Substitutions in a minibinder against a phosphopantetheine-binding protein

The target was a phosphopantetheine-binding protein from Microbacterium.

Target sequence: MSIDQISTDSSHVATSIRDYMTSGMSSPSAQALTDDDNIFELGFVTSLFAMQLLDFVEEEFSVEIPDDEITLANFSSVARLTALVTRLRDDHAA

Starting binder: SREERRVKIAGRFFKQFINLIADEDDDDDDDILEKIEKMKDEILEYYRKNYPSVYEKVKEILEEVLKEFKK

Predicted complex (target, then binder):
Amino acid sequence: MSIDQISTDSSHVATSIRDYMTSGMSSPSAQALTDDDNIFELGFVTSLFAMQLLDFVEEEFSVEIPDDEITLANFSSVARLTALVTRLRDDHAA
Amino acid sequence: SREERRVKIAGRFFKQFINLIADEDDDDDDDILEKIEKMKDEILEYYRKNYPSVYEKVKEILEEVLKEFKK
Repeated sequence: MSIDQISTDSSHVATSIRDYMTSGMSSPSAQALTDDDNIFELGFVTSLFAMQLLDFVEEEFSVEIPDDEITLANFSSVARLTALVTRLRDDHAA
Repeated sequence: SREERRVKIAGRFFKQFINLIADEDDDDDDDILEKIEKMKDEILEYYRKNYPSVYEKVKEILEEVLKEFKK
């Protein structure tokens, strides 16, 4: 019960982030991207995209990412950014 | 304030991308600087269009970061 609920919530976050990250890519690159691929190391996106990605995440998921967690490493992949957002939402759970 | 946060974040990401380019690029210094200058121009165009109230502060921070890199 709770595992399915957590998986569904994390799956929605991952899907939203994946869609945003791939929206800036050419179709072949978007189709080839895996959730573990580092979008900055692959050269598919620029530093401006990282700034836009931060704005997207904070608006879409109603979180404010702590300054010390705003890093290229945390924003580098669907999996990494999903884990960050999920953790932040869990920390705010009452 | 939100304006101060945007200025700080712009500088932080710019510095991190400079380090990424410099660490993983075998090109000579002129090619590296060209990539960094192009990146700076793209950021400044975005802030000029979307966040004009902080544009000048962002420009100053990016120029400071680049100056420190060139040391």

All structures and outcomes below came from computation, and none was measured.

The first mutant changed binder arginine 12 to serine. In the binder's first helix, Arg12 had hydrogen-bonded to the backbone of target Asp67. The target was predicted to be bound as well as by the parent, the best design so far, which only an improvement could replace. Ser12 just grazed target Ile70, so the hydrogen bond seemed dispensable here.

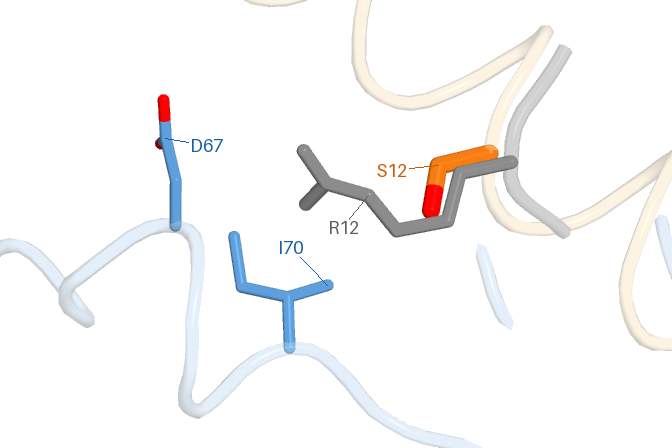
Arginine 12 to serine, with the old side chain gray, the new one orange, and target Asp67 and Ile70 blue. These views use one predicted model apiece and draw its polar contacts as dashes; some don't hold up in repeat predictions, and the text doesn't count them.

Alanine 10 to phenylalanine, in the first helix, came with tyrosine 47 to methionine, in the second. Both old residues had rested against target Met51. The predicted outcome was no change in affinity. Phe10 kept that contact and Met47 lost it, with no evident net benefit from the rearranged bulk.

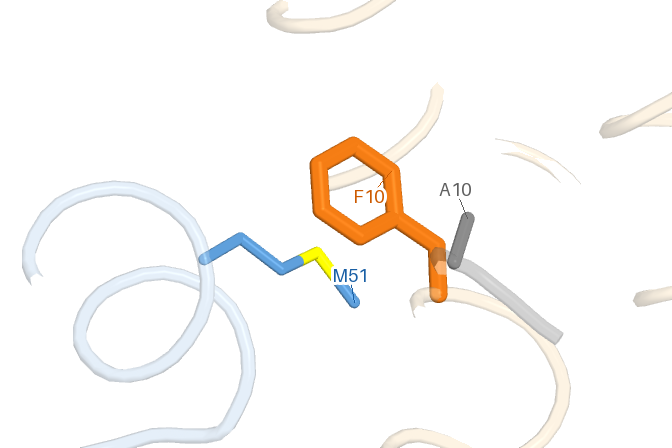
Alanine 10 to phenylalanine, beside target Met51.

Alanine 10 to glycine was paired with tyrosine 46 to glutamine. Ala10 had touched target Met51, and Tyr46, in the second helix, target Leu48 and Gln52. The prediction was a probable impairment. Gly10 scarcely reached Met51, Gln46 kept only Leu48, and binder Ile43 also lost Met51. Thinner packing or glycine's tendency to loosen helices could have been responsible.

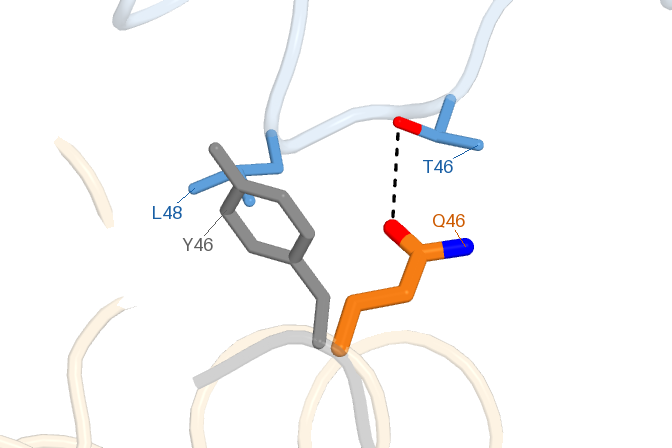
Tyrosine 46 to glutamine, near target Thr46 and Leu48, with the old binder overlaid on the new pose.

Arginine 6 to histidine and glutamate 24 to lysine both altered the first helix. Arg6 had formed a salt bridge with target Asp55, while Glu24 lay near the like charge of target Glu41. This mutant's predicted affinity was maintained. His6 met target Met51, and Lys24 lay against Glu41 without a salt bridge. Relief of repulsion may have offset the lost bridge, or neither mattered much.

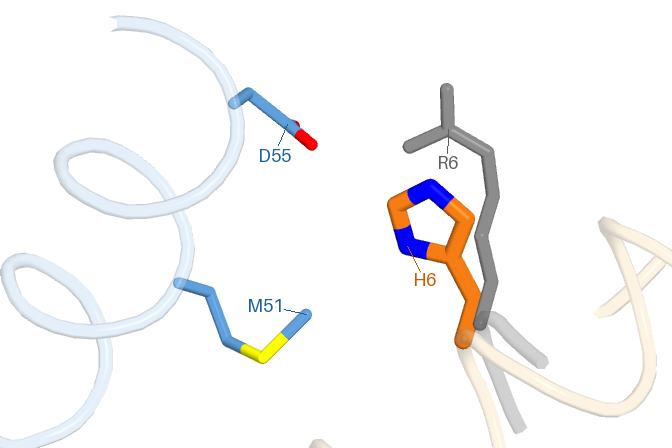
Arginine 6 to histidine, with target Met51 and Asp55.

Lysine 8 to arginine replaced a first-helix residue salt-bridged to target Asp67. After this substitution, the target was expected to be held as tightly as by the parent. Arg8 preserved both the positive charge and the bridge.

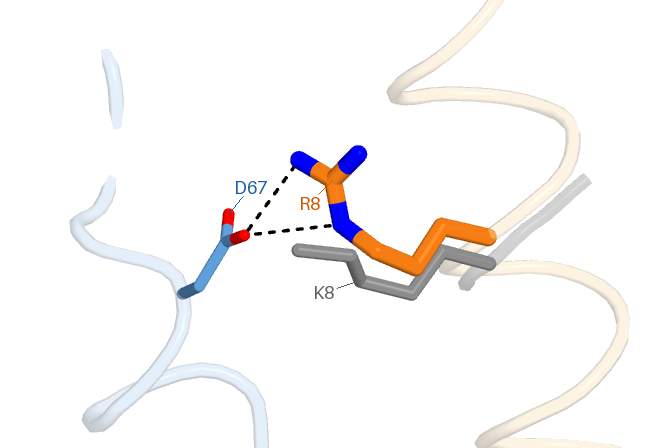
Lysine 8 to arginine, beside target Asp67.

Leucine 20 to arginine accompanied tyrosine 51 to leucine. Leu20, in the first helix, had leaned on target Phe40, and Tyr51, in a loop, had hydrogen-bonded to target Asp55. No change in affinity was predicted. Arg20 hydrogen-bonded to the backbone of Phe40 and Leu51 made no lasting contact, suggesting that neither original interaction was essential.

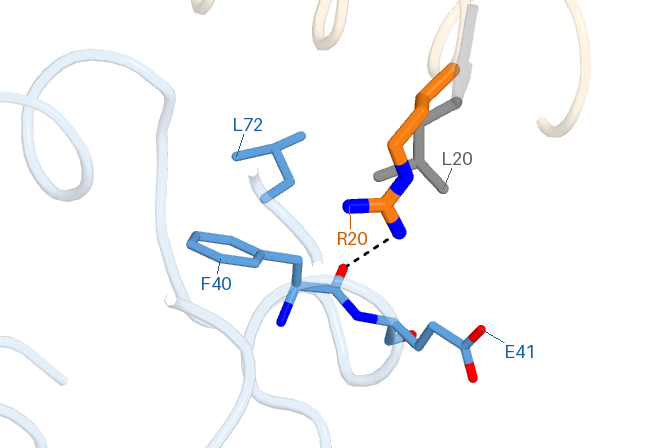
Leucine 20 to arginine, with target Phe40, Glu41 and Leu72.

Arginine 12 to glycine and glutamate 24 to tyrosine revisited the hydrogen bond to target Asp67 and the like charge near target Glu41. In the model this was probably a wash. Gly12 lost steady contact and Tyr24 only brushed Glu41, again suggesting that this parent depended little on either position.

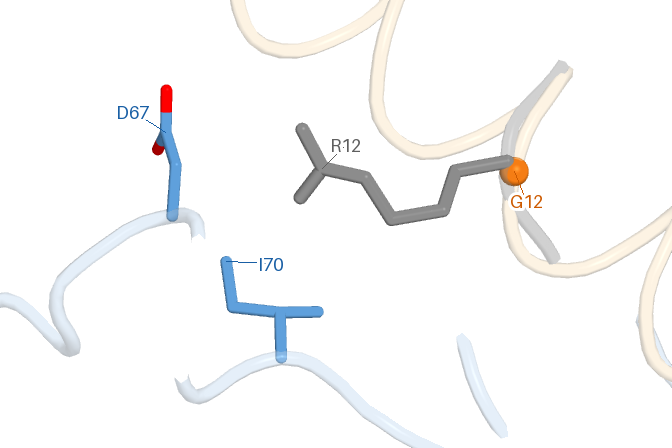
Arginine 12 to glycine, with target Asp67 and Ile70.

Lysine 8 to serine returned to the residue salt-bridged to target Asp67. Computed affinity was maintained. Ser8 had no stable partner, so the bridge apparently added little, perhaps because binder Arg5 also paired with Asp67.

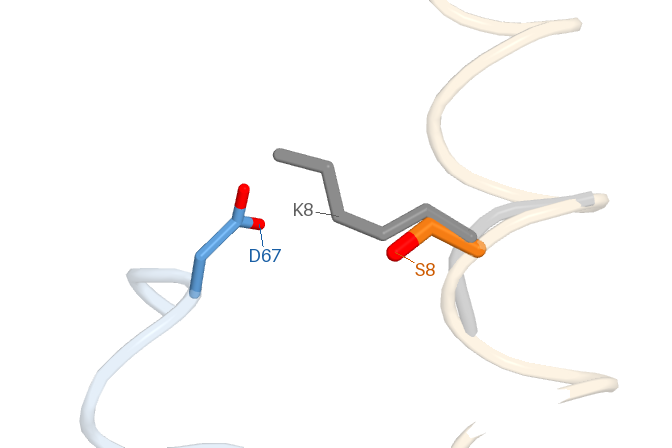
Lysine 8 to serine, near target Asp67.

Glutamine 16 to glutamate and phenylalanine 17 to tyrosine changed neighbors in the first helix. Gln16 had packed against target Leu72 and hydrogen-bonded to its backbone, while Phe17 touched target Phe40, Thr46, Ser47 and Leu72. The target was predicted to be bound better, and this mutant became the parent. Both new residues kept the old contacts. Elsewhere, binder Arg12 gained a salt bridge to target Asp67 as binder Arg5 lost its own, and binder Phe13 and Leu20 reached target Phe75 and Glu41, respectively. A carboxylate can accept a strong hydrogen bond from a backbone amide, which may have helped, but neither substitution was tested alone.

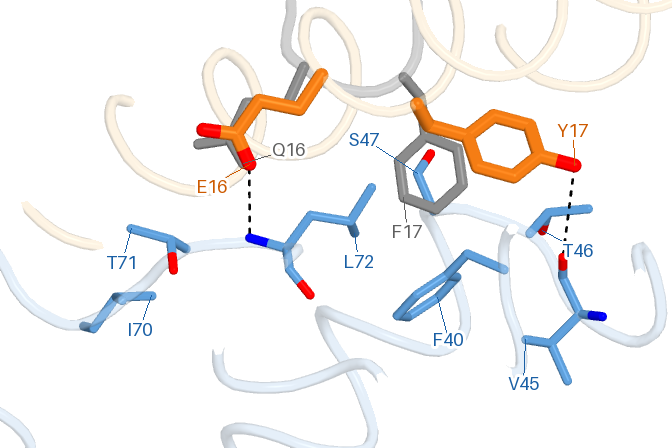
Glutamine 16 to glutamate and phenylalanine 17 to tyrosine, with target residues including Phe40, Thr46, Ser47 and Leu72.

Arginine 5 to serine was combined with phenylalanine 14 to leucine, both in the first helix. Arg5 had made a salt bridge to target Glu58 and a hydrogen bond to the backbone of target Ile65, whereas Phe14 only grazed target Ser47. The predicted outcome was a loss of affinity. Ser5 hydrogen-bonded to target Asp67 instead, and Leu14 remained marginal. Losing arginine's reach and charge was the likelier cause, though position 14 could have contributed.

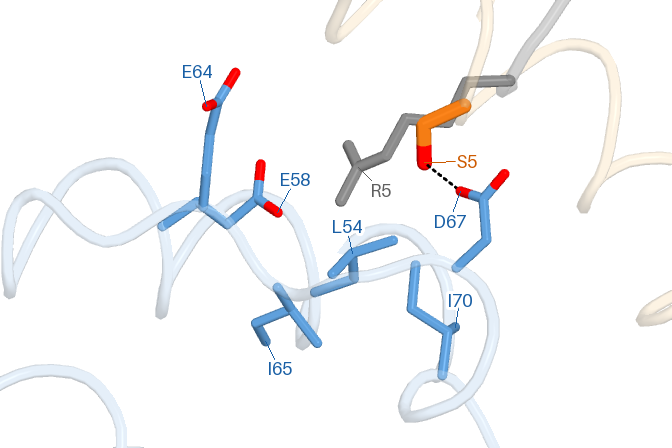
Arginine 5 to serine, with target residues including Glu58, Ile65 and Asp67.

Methionine 39 to valine altered a second-helix residue that lay against target Thr46 in this parent. The model indicated a probable improvement, and Val39 was carried forward. It still touched Thr46, while binder Tyr17 lost target Phe40, so the contacts did not explain the gain.

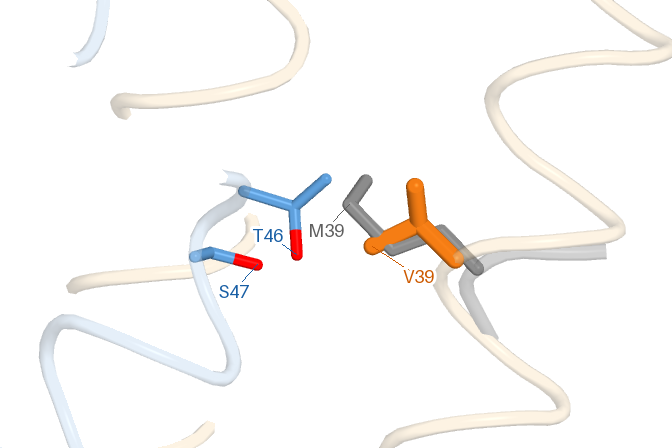
Methionine 39 to valine, with target Thr46 and Ser47.

Glutamate 16 to methionine replaced the residue that packed against target Leu72 and hydrogen-bonded to its backbone. Predicted affinity decreased sharply. Met16 touched target Thr71 and Leu72 but made no hydrogen bond, and binder Phe13 lost both of those residues. This single substitution suggested that hydrophobic contact could not replace a polar anchor at position 16.

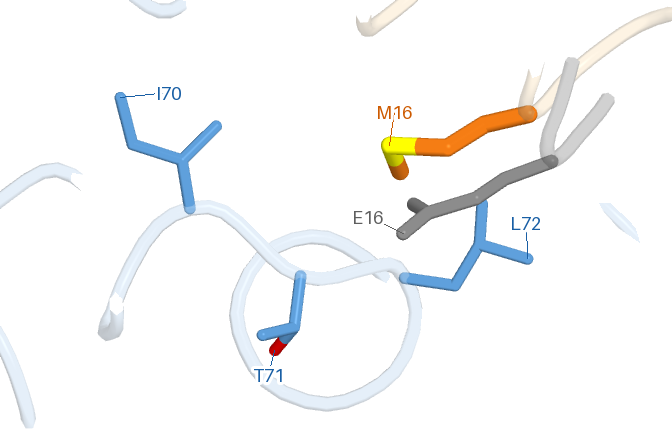
Glutamate 16 to methionine, with target Ile70, Thr71 and Leu72.

Phenylalanine 13 to leucine came with isoleucine 43 to histidine. From the first helix, Phe13 had nestled among target Ala50, Met51, Ile70, Thr71, Leu72 and Phe75. From the second, Ile43 had covered target Leu48 and Met51. The target was expected to be bound more weakly than by the parent. Leu13 fell short of Phe75, and His43 left Met51 while hydrogen-bonding to target Ser47 and the Leu48 backbone. The new polar contacts apparently did not repay the lost hydrophobic packing, although the two effects were not separated.

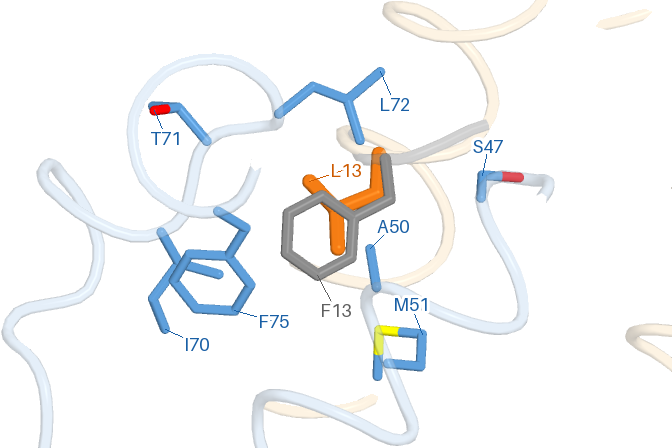
Phenylalanine 13 to leucine, with target residues including Met51, Ile70, Leu72 and Phe75.

Arginine 5 to leucine was paired with tyrosine 17 to leucine. Arg5 had held target Glu58 and Ile65, and Tyr17 had lain over target Thr46 and Ser47. A large loss of affinity was predicted. Leu5 settled against target Asp67 and Ile70, and Leu17 against target Ser47 and Leu72. Like serine, leucine could not reproduce the polar links of Arg5, and removing the ring at position 17 may have added to the cost.

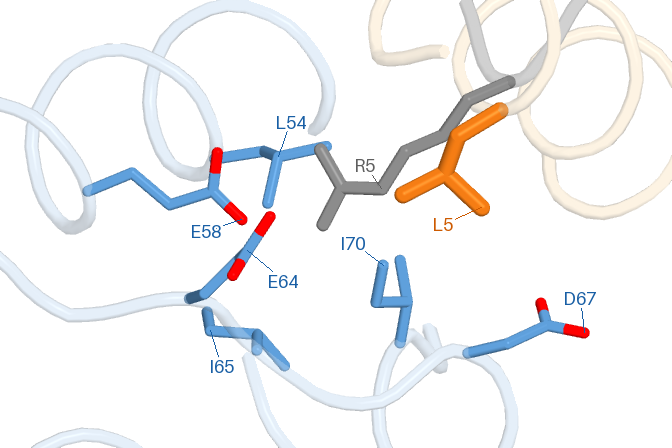
Arginine 5 to leucine, with target residues including Glu58, Ile65, Asp67 and Ile70.

Isoleucine 9 to leucine accompanied glutamate 16 to arginine. Ile9, in the first helix, had contacted target Leu54 and Ile70, and Glu16 had gripped target Leu72. The prediction was a probable severe impairment. The binder shifted, placing Leu9 against target Met51, Leu54 and Asp55, while Arg16 hydrogen-bonded to the backbone of target Asp67 and Ile70. Arginine's side chain donates hydrogen bonds, so it plausibly could not fill an acceptor's role at Leu72. The altered branching at position 9 may also have mattered.

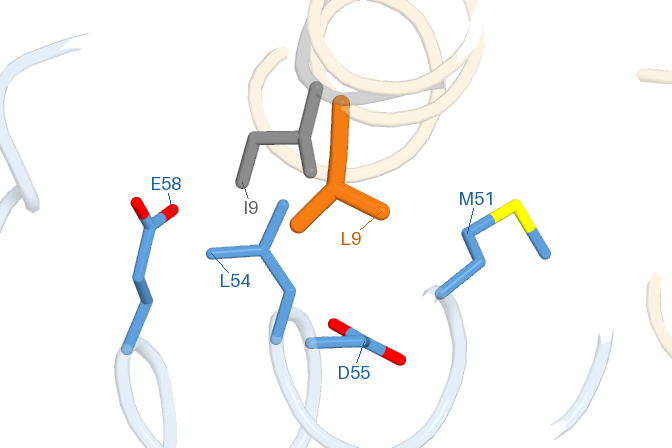
Isoleucine 9 to leucine, near target Met51, Leu54, Asp55 and Glu58, with the old binder overlaid on the new pose.

Glutamate 24 to leucine changed a residue that only skimmed target Glu41 in this parent. Modelled affinity was maintained. Leu24 packed against Glu41, but as with lysine and tyrosine, removing the negative charge brought no evident benefit.

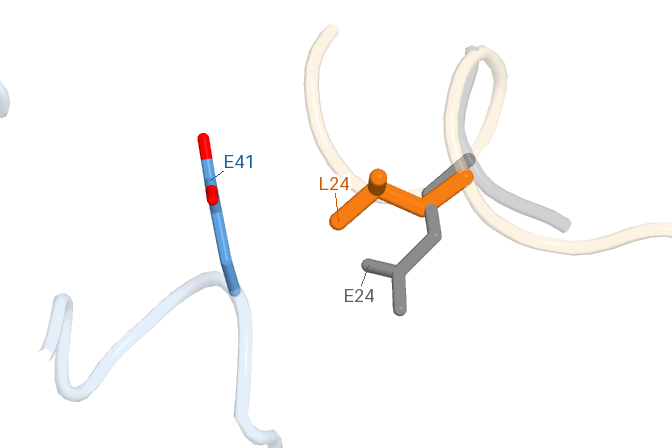
Glutamate 24 to leucine, beside target Glu41.

Alanine 10 to threonine was combined with valine 54 to isoleucine. Ala10 had touched target Met51, while Val54, in the binder's third helix, had no regular target contact. The target was predicted to be bound better, and this mutant became the parent. Thr10 only grazed Met51, and Ile54 still had no steady target partner. Binder Arg6 and Ile9 took over packing against Met51 from binder Ile43 and Tyr47, and binder Tyr51 lost its bond to target Asp55. The helices may have settled differently, but the contacts gave no clear explanation and singled out neither substitution.

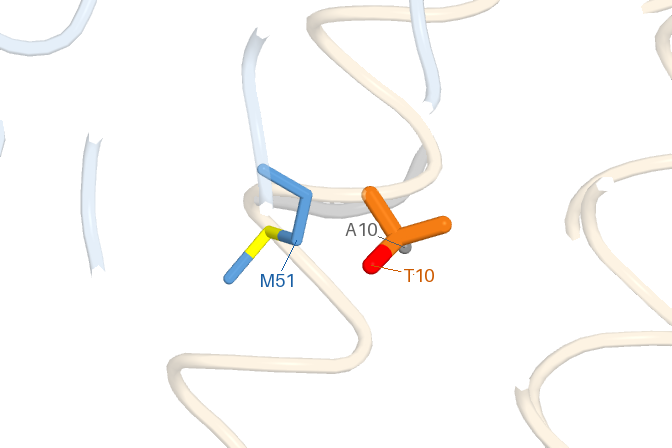
Alanine 10 to threonine, beside target Met51.

Arginine 12 to serine was joined by glutamate 16 to glutamine. By now Arg12 had a salt bridge to target Asp67 and hydrogen bonds to the backbone of target Asp67 and Ile70, while Glu16 still held target Leu72. The predicted outcome was a loss of affinity. Ser12 made no steady contact, whereas Gln16 kept the Leu72 interactions. Since Ser12 had been tolerated in the starting design, either Arg12 had probably grown more important, or the charge of Glu16 mattered, or both.

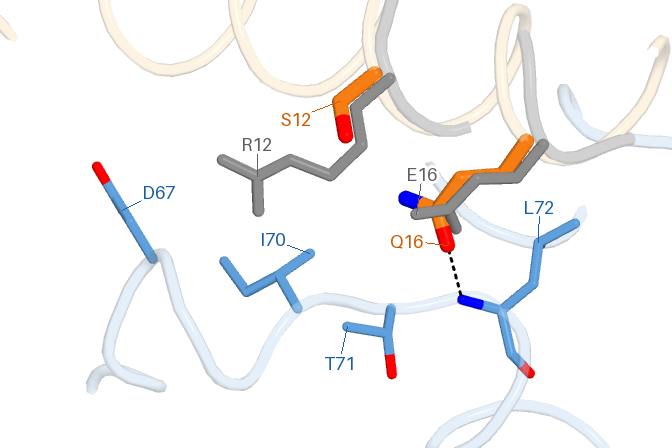
Arginine 12 to serine and glutamate 16 to glutamine, with target Asp67, Ile70, Thr71 and Leu72.

The best design carried alanine 10 to threonine, glutamine 16 to glutamate, phenylalanine 17 to tyrosine, methionine 39 to valine and valine 54 to isoleucine. It was predicted to bind far better than the starting design, with a confidently modelled interface.

Final binder: SREERRVKITGRFFKEYINLIADEDDDDDDDILEKIEKVKDEILEYYRKNYPSIYEKVKEILEEVLKEFKK

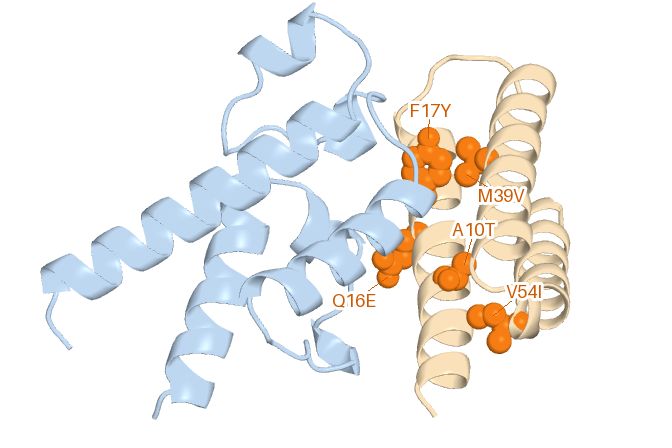
The final complex, with the target pale blue, the binder pale orange, and side chains that differ from the start as orange spheres.

Overall, the predictions favored a binder whose first helix covered the target's hydrophobic patch around Met51, Leu54, Ile70 and Leu72, using a branched Ile9 and an aromatic Phe13, with another ring at position 17 over target Thr46 and Ser47. Polar anchors flanked this core: Arg5 for target Glu58 and the Ile65 backbone, a hydrogen-bond acceptor at position 16, seemingly best as glutamate, for the target's Leu72 backbone, and probably Arg12 for target Asp67. In the second helix they favored valine at position 39 beside target Thr46, with Ile43 and Tyr46 covering target Leu48. Thr10 and Ile54 were favored as a pair, while binder positions 8, 20 and 24 tolerated the changes tried.

The clearest thing to avoid was a hydrophobic replacement at position 16. On the less direct evidence of double mutants, the predictions also disfavored arginine there, removing Arg5, replacing the rings at positions 13, 17 and 46, and placing glycine at position 10 or a polar residue at position 43.